# Reading a minibinder's interface with a DUF1579 protein

The target was a DUF1579 domain-containing protein from Flavobacteriales: MLLLAAALFTGALANAQNNSPATPCKCCTAPHRSFDFWLGEWEVTNPQGKLAGHNRITMEQDSCVLAEHWTGNGGKFTGTSLNFFDEGDQQWHQTWTDNQGGSLLLAGRMINGSMVLDDKSSTGNTETYNRITWTPNSDGTVRQHWEKTEDGGKTWATLFDGTYKHP

The starting design was an 82-residue minibinder: MTLLEKLLEHEKNGDFTEEDKKLFKELMGKVKEISKKYGITVPEFFTSGHQYIPMNDPDFKRAVKTQLKMARIALEIEERKQ

Modelled complex:
């Protein structure tokens, strides 16, 4: 009485997910990652140490977009932005819109370790424009400084100066 | 230093012309009114006003415009002292 051992290939059910086509990461270059310091959940305070609001920045569209969701203290002022590096012009862009009917179309680049964006090109006004600067600090905080000029950048009014800290 | 802190120092030091004093009083009046409307302090206006005040509020726009005139005056005073 001979028992034949059947060789069971427990055939690895090739998980189709293991063989999914690799998609090249179109937005994984160094310039695309230069704003990544802004990703995450943030509690934002003004220079007087008071809560200004909460911000959530998420990576979306297969790493091509940083999406912002701002909620001001008290919940009444809210806004959103999409942030992306455009290979066609080699600039970072932000499109901001809010629940007060405000909008900004910003463009710019990293300068001396800060992301510096302005709306000069979208408005075509070189004398009157907004500038926003994001500076990553070594302690893991980020400073966001929003300024306005009406004299071509000779003088500035601060509209917002905030310190981002992870909760 | 904030613009407010610079302006207060210039006022204390007697750096303002009579025209500058009038504009500074005008600025402070505008800032006090808009800050009261939105429940913030005057120092908060100069550091974070837009966080609480819509960009399209016409009183905000006028206050920011006057603030920029005072920023120019402060720059001119500081350049003269060099």
């Amino acid at each position: 009485m001979l028992l034949l051992a059947a060789a069971l290939f427990t055939g690895a059910l090739a998980n189709a997910q293991n063989n999914s086509p690799a998609t090249p990461c179109k937005c994984c270059t160094a310039p695309h990652r230069s704003f990544d310091f802004w990703l995450g959940e943030w509690e934002v305070t003004n220079p007087q140490g008071k809560l200004a609001g909460h911000n959530r920045i998420t990576m979306e569209q297969d790493s091509c977009v940083l999406a912002e969701h701002w909620t001001g203290n008290g919940g009444k002022f809210t806004g959103t932005s999409l942030n992306f590096f455009d290979e066609g012009d080699q600039q970072w862009h932000q499109t901001w819109t809010d629940n007060q009917g405000g909008s900004l179309l910003l463009a710019g680049r990293m300068i001396n370790g800060s992301m510096v964006l302005d709306d000069k090109s979208s408005t075509g006004n070189t004398e009157t424009y907004n500038r926003i600067t994001w500076t990553p600090n070594s302690d893991g905080t980020v400073r966001q400084h929003w300024e306005k000029t009406e004299d071509g950048g000779k003088t500035w009014a601060t509209l917002f100066d905030g310190t981002y800290k992870h909760p | 230093m904030t613009l407010l802190e610079k302006l207060l120092e210039h006022e204390k030091n007697g750096d303002f012309t009579e025209e500058d004093k009038k504009l500074f009083k005008e600025l402070m009046g505008k800032v006090k009114e808009i800050s009261k409307k939105y429940g913030i302090t005057v120092p908060e206006f100069f550091t974070s006003g837009h966080q609480y005040i819509p960009m399209n509020d016409p009183d905000f726009k006028r206050a920011v415009k006057t603030q920029l005139k005072m920023a120019r005056i402060a720059l001119e005073i500081e350049e003269r002292k060099q």

The site spanned several target strands and their loops. The binder made backbone hydrogen bonds to target L159 and D161, beside a hydrophobic surface formed by target W146, L159 and F160. Polar target loops flanked this core, one carrying N46, Q48 and K50, another E150, D151 and K154.

All structures and binding changes here were computed from modelled interfaces, not measured. Each design added substitutions to the running best binder, initially the starting design.

## Design 1: T41I, H50Y and Q67V

Binder H50 lay against target W146 and L159, binder Q67 touched target A157, and binder T41 had no steady partner. Replacing them was predicted to weaken binding greatly. The complex could not be modelled reliably, leaving the cause open.

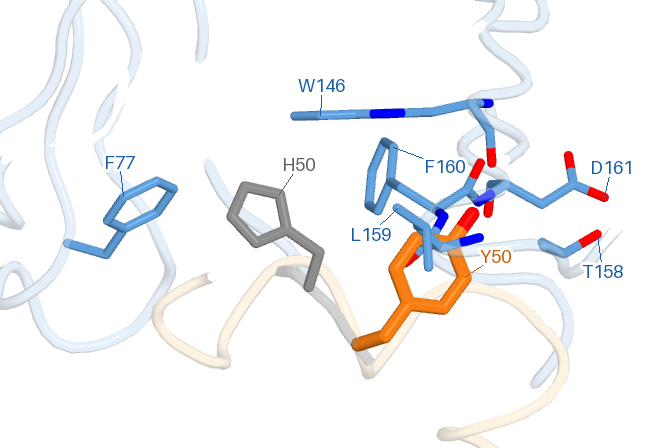
H50Y overlaid on the earlier pose, with the old side chain gray, the new one orange and target residues, including W146 and L159, blue. In every panel, a dashed line is a polar contact in that particular model; a bond that most other predictions lack is treated as absent in the text.

## Design 2: V64E

Binder V64 rested on target L159. Glutamate here was predicted to weaken binding sharply. It kept that contact and formed a salt bridge with target K148, but sat near the negative target E150. Repulsion, plus the cost of placing a charge against leucine, probably outweighed the new bridge.

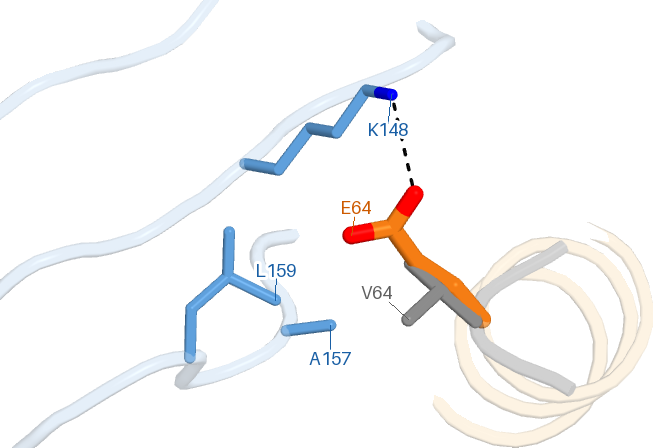
V64E beside target K148, A157 and L159.

## Design 3: H50F, Q51F and V64L

Binder H50 and V64 both touched target L159, while binder Q51 met target A52, W70 and F160. Predicted binding became far weaker, and no dependable arrangement emerged. Adding hydrophobic bulk was apparently not enough to suit this hydrophobic surface.

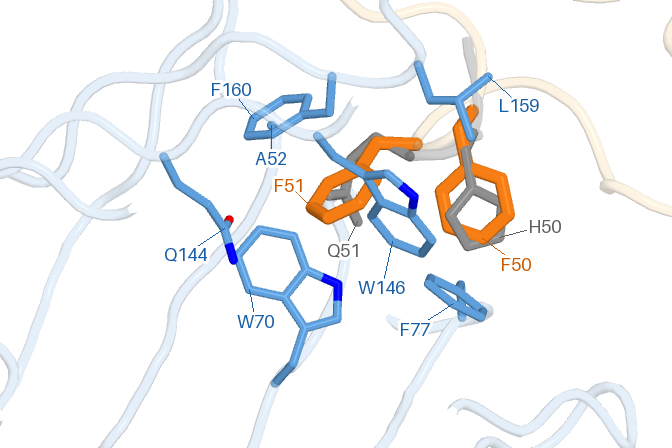
Q51F and H50F near target W70, W146 and F160.

## Design 4: T47H

Binder T47 touched target P47 and hydrogen-bonded to target Q48 and, backbone to backbone, target D161. Histidine was predicted to weaken binding. It reached target N46 but gave up the Q48 hydrogen bond, and binder E44 lost its bond to N46. The ring may have fitted this loop less well than compact threonine.

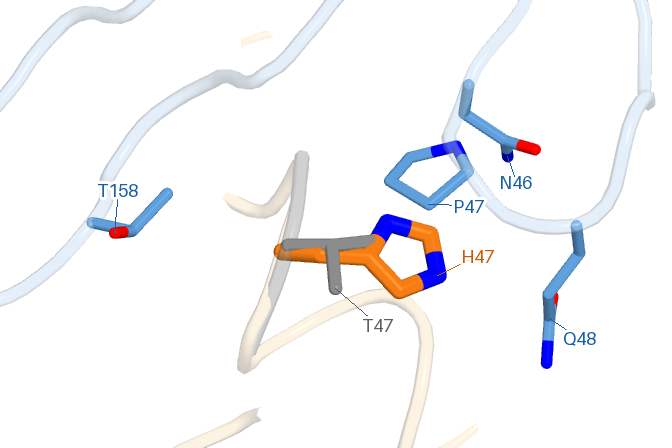
T47H against target N46, P47 and Q48.

## Design 5: F45S, Q51I and V64G

Binder F45 grazed target T158, while binder Q51 and V64 had partners including target F160 and L159, respectively. The trio was predicted to weaken binding severely. No trustworthy complex was available to explain why, though glycine may have destabilized the binder's fourth helix.

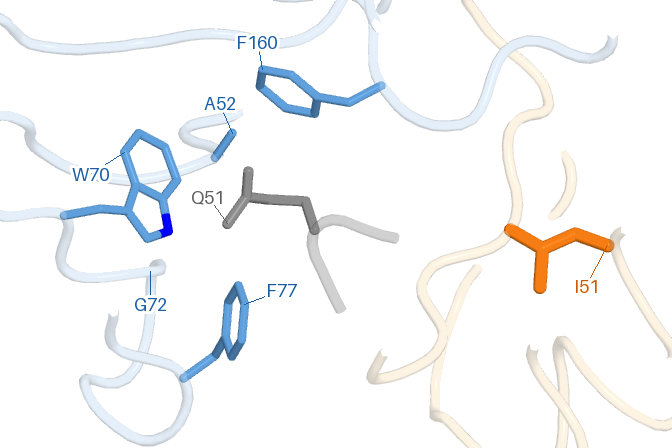
Q51I overlaid on the earlier pose, near target A52, W70 and F160.

## Design 6: T41E, T47F and R72W

Binder T41 lacked a steady contact, but binder T47 hydrogen-bonded to target Q48, and binder R72 formed a salt bridge with target D151. Modelled binding weakened dramatically, and the binder's placement became uncertain. Trading polar partners for large rings was one possible cause.

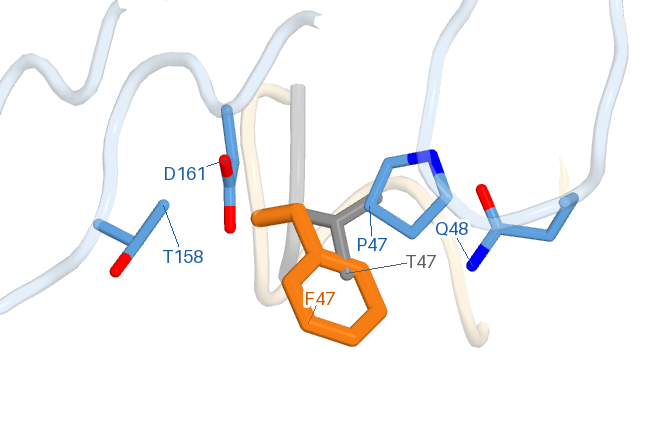
T47F overlaid on the earlier pose, near target P47, Q48 and D161.

## Design 7: T47N

Asparagine replaced binder T47, the partner of target P47, Q48 and D161. This was predicted to weaken binding. All those contacts survived, so they did not explain the result; threonine's branched shape may simply have fitted better.

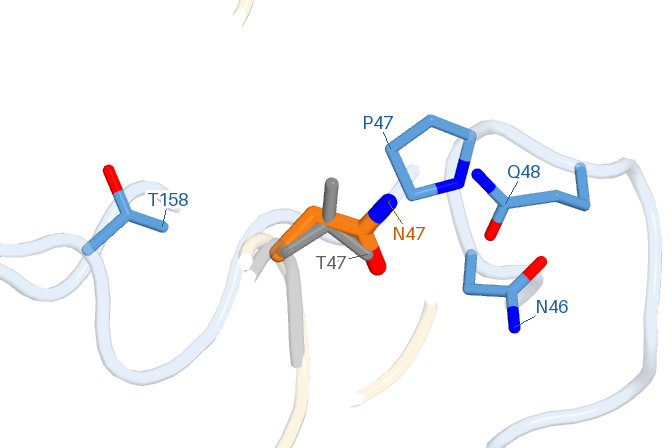
T47N beside target N46, P47 and Q48.

## Design 8: F46L, H50W and A71N

Binder H50 sat on target W146 and L159. Binder F46 only brushed target T158, as binder A71 did target T155 and W156. Together the substitutions were predicted to weaken binding substantially. Crowding by tryptophan or asparagine was plausible, but there was no reliable structure to check.

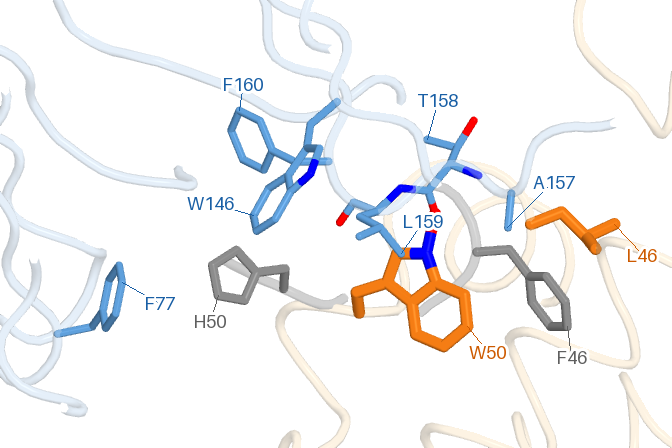
H50W and F46L near target W146, T158 and L159.

## Design 9: R72N

Binder R72 paired with target D151 while lying near the like-charged target K154. With asparagine, predicted binding weakened. The shorter side chain only skimmed target D151 and T155, and binder E44, S48 and Q51 also lost contacts. Giving up the salt bridge with nothing gained in return may have contributed.

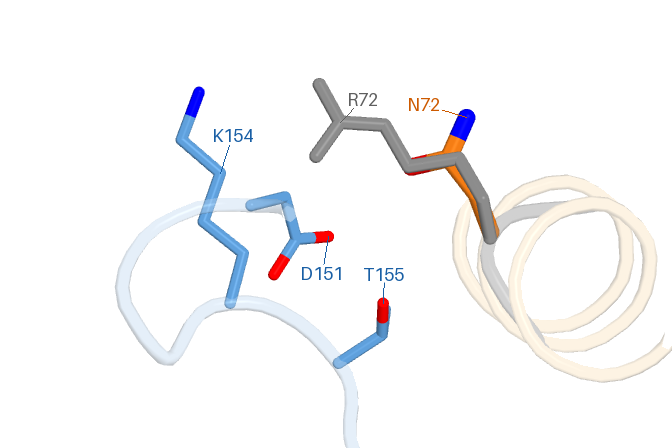
R72N beside target D151, K154 and T155.

## Design 10: A71L

Binder A71, in the fourth helix, lightly touched target T155 and W156. Leucine was predicted to weaken binding greatly, and the binder could no longer be placed with confidence. Alanine's light contact may have marked a tight gap with little room to fill.

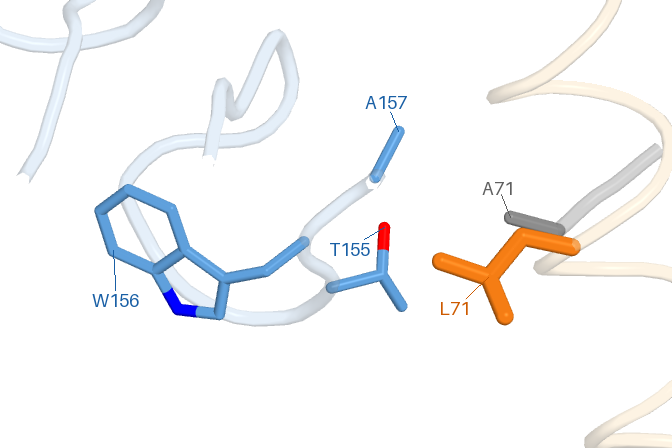
A71L near target T155, W156 and A157.

## Design 11: P43A, T47I and A71L

Binder P43 grazed target Q48, to which binder T47 hydrogen-bonded, and binder A71 skimmed target T155 and W156. The prediction was much weaker binding, without a credible complex. A71L had done similar damage alone, so little could be learned about the other substitutions.

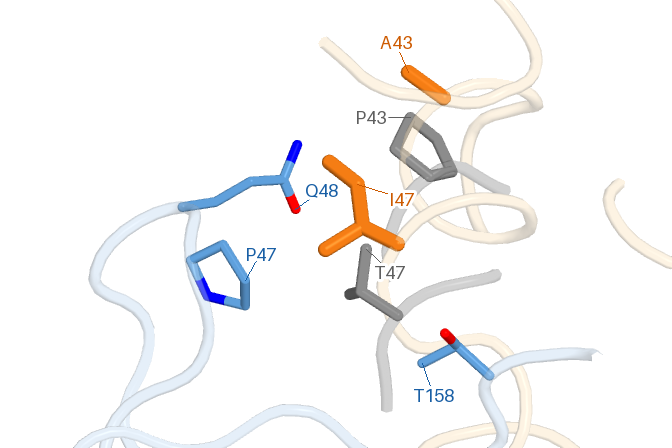
T47I and P43A near target P47 and Q48.

## Design 12: F45P, T47Y and G49D

Binder T47 and G49 made backbone hydrogen bonds to target D161 and L159, respectively, and binder F45 brushed target T158. This combination was predicted to weaken binding severely, leaving the interface unresolved. Proline might have distorted the binder's third helix, though any of the substitutions could have been responsible.

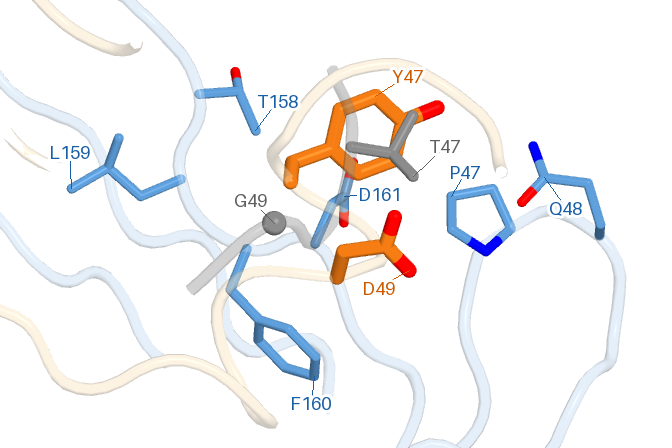
T47Y and G49D near target P47, Q48, L159 and D161.

## Design 13: F46Y

Binder F46 made only glancing contact with target T158. Tyrosine left predicted binding essentially unchanged. Its contact stayed just as faint, suggesting that the added hydroxyl found no partner on the target. Binder Q51 lost touch with target W70 at no evident cost.

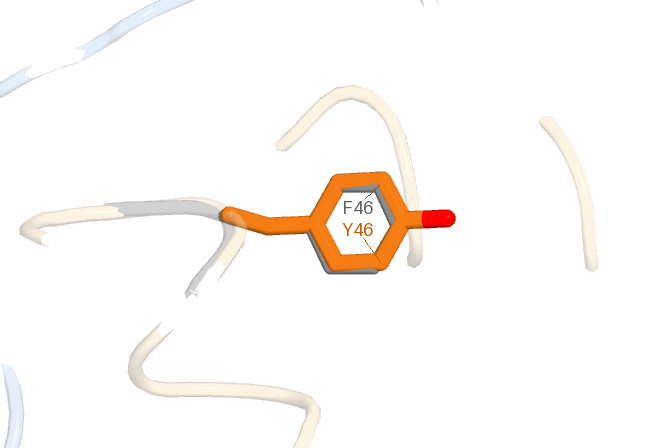
F46Y, with no target residue close enough to be drawn.

## Design 14: G49P

Binder G49, in the loop after the third helix, made a backbone hydrogen bond to target L159. Proline was predicted to strengthen binding, and this design became the running best. The hydrogen bond disappeared, but the ring settled against target T158 and L159. That packing, perhaps helped by a stiffer loop, apparently outweighed both the bond and the contacts lost by binder M55 and L68.

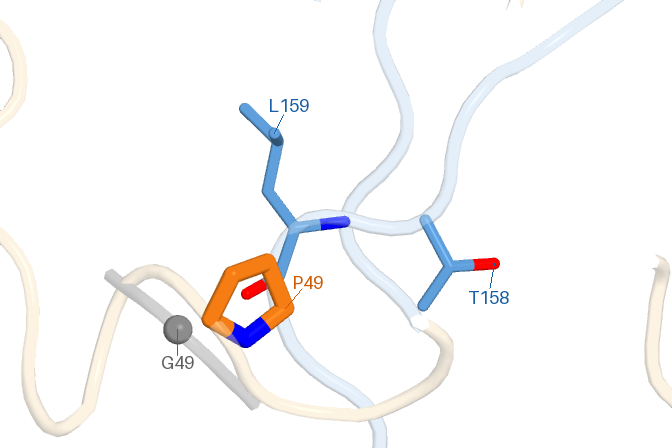
G49P against target T158 and L159.

## Design 15: E44L

In the new running best, binder E44 touched target Q48 and formed a salt bridge with target K50. Leucine was predicted to weaken binding drastically. No reliable complex emerged, but a hydrocarbon side chain cannot pair with lysine's charge and probably suited this polar loop poorly.

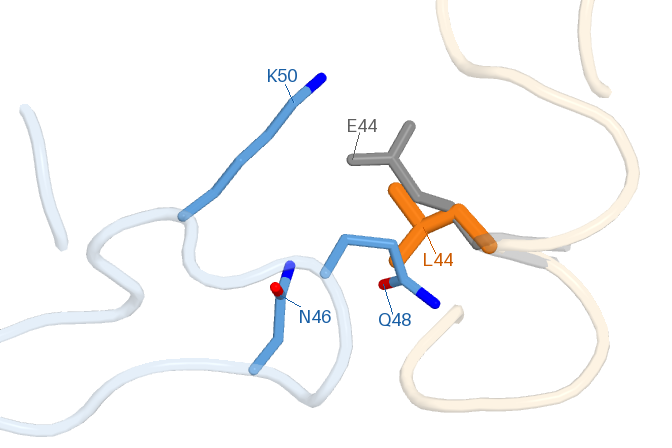
E44L overlaid on the earlier pose, near target N46, Q48 and K50.

## Design 16: H50A

Binder H50 leaned on target W146 and L159, with a backbone hydrogen bond to the latter. Trimming it to alanine was predicted to strengthen binding, so H50A joined G49P in the running best. Alanine kept all those contacts. A methyl group may have been enough here, sparing the cost of fitting a larger, polar ring against a hydrophobic surface.

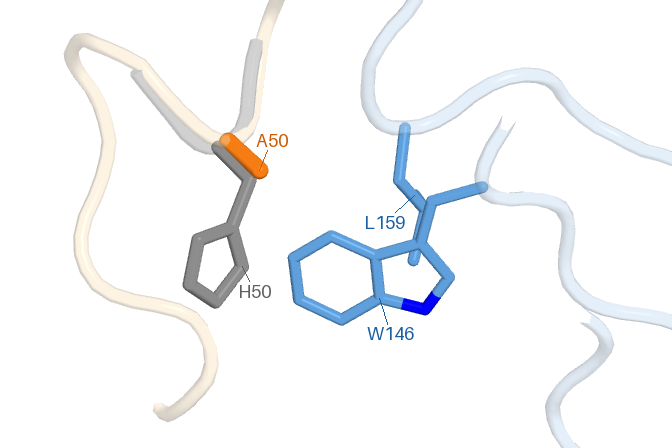
H50A against target W146 and L159.

## Design 17: K65M, R72E and L75F

Along the fourth helix, binder K65 and R72 formed salt bridges with target E150 and D151, respectively, and binder L75 touched target T155. The substitutions were predicted to strengthen binding, and all were carried into the running best.

Both bridges vanished, while binder F75 lay against target K154 and T155. Elsewhere, binder P43, E44 and P54 gained contacts. Broader packing and removal of the positive charge near target K154 may have compensated for the bridges, but no substitution could be credited individually.

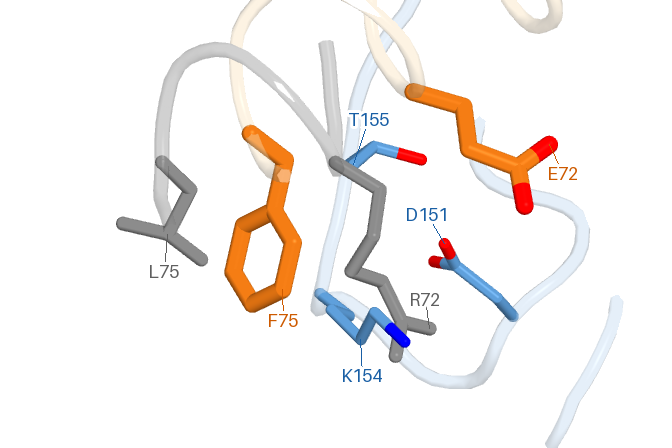
R72E and L75F beside target D151, K154 and T155.

## Design 18: Q51L

Binder Q51 now hydrogen-bonded to target N46 and the backbone of target L51, while touching target A52 and F160. Predicted binding was far weaker with leucine, and the binder's position became uncertain. Glutamine probably suited this spot because it could both pack and hydrogen-bond, whereas leucine's side chain could only pack.

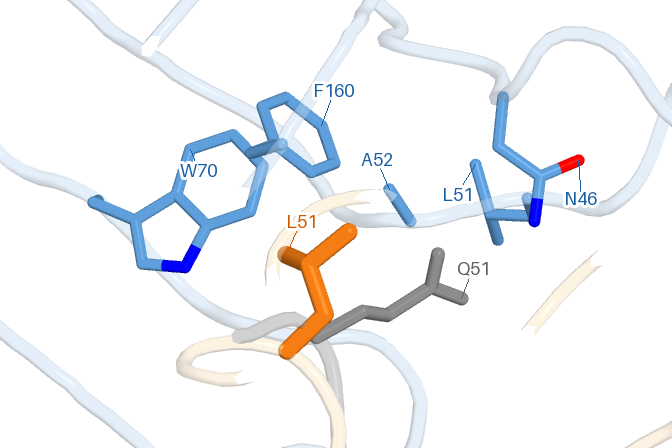
Q51L overlaid on the earlier pose, near target N46, L51, A52 and F160.

## What this target wants from a binder

The overall best was design 17: MTLLEKLLEHEKNGDFTEEDKKLFKELMGKVKEISKKYGITVPEFFTSPAQYIPMNDPDFKRAVMTQLKMAEIAFEIEERKQ

It carried G49P, H50A, K65M, R72E and L75F. Its interface was modelled with confidence, and it was predicted to bind far more strongly than the starting design.

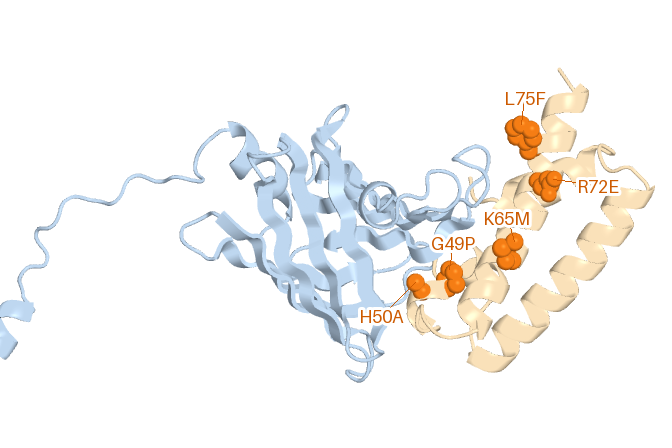
The final complex, with the target pale blue, the binder pale orange and side chains that differ from the start as orange spheres.

At the hydrophobic core, the predictions favored compact, nonpolar binder residues: proline at 49 against target L159, and alanine at 50 against target W146 and L159. Backbone hydrogen bonds from binder positions 47 and 50 persisted, while binder M55 and F60 also covered target W146.

Toward the target's N46 loop, they favored keeping the binder's polar side chains: glutamate at 44 to pair with target K50, threonine at 47 to bond with target Q48, and glutamine at 51 to bond with target N46 and L51. On the binder's fourth helix, they favored retaining V64 and a small A71, with M65, E72 and F75 supported only as a set.

The predictions argued against leucine at binder positions 44, 51 or 71, glutamate at 64, histidine or asparagine at 47, and a lone change to asparagine at 72. Large aromatics at binder positions 47 and 50 also looked unpromising, although they were tried only alongside other substitutions.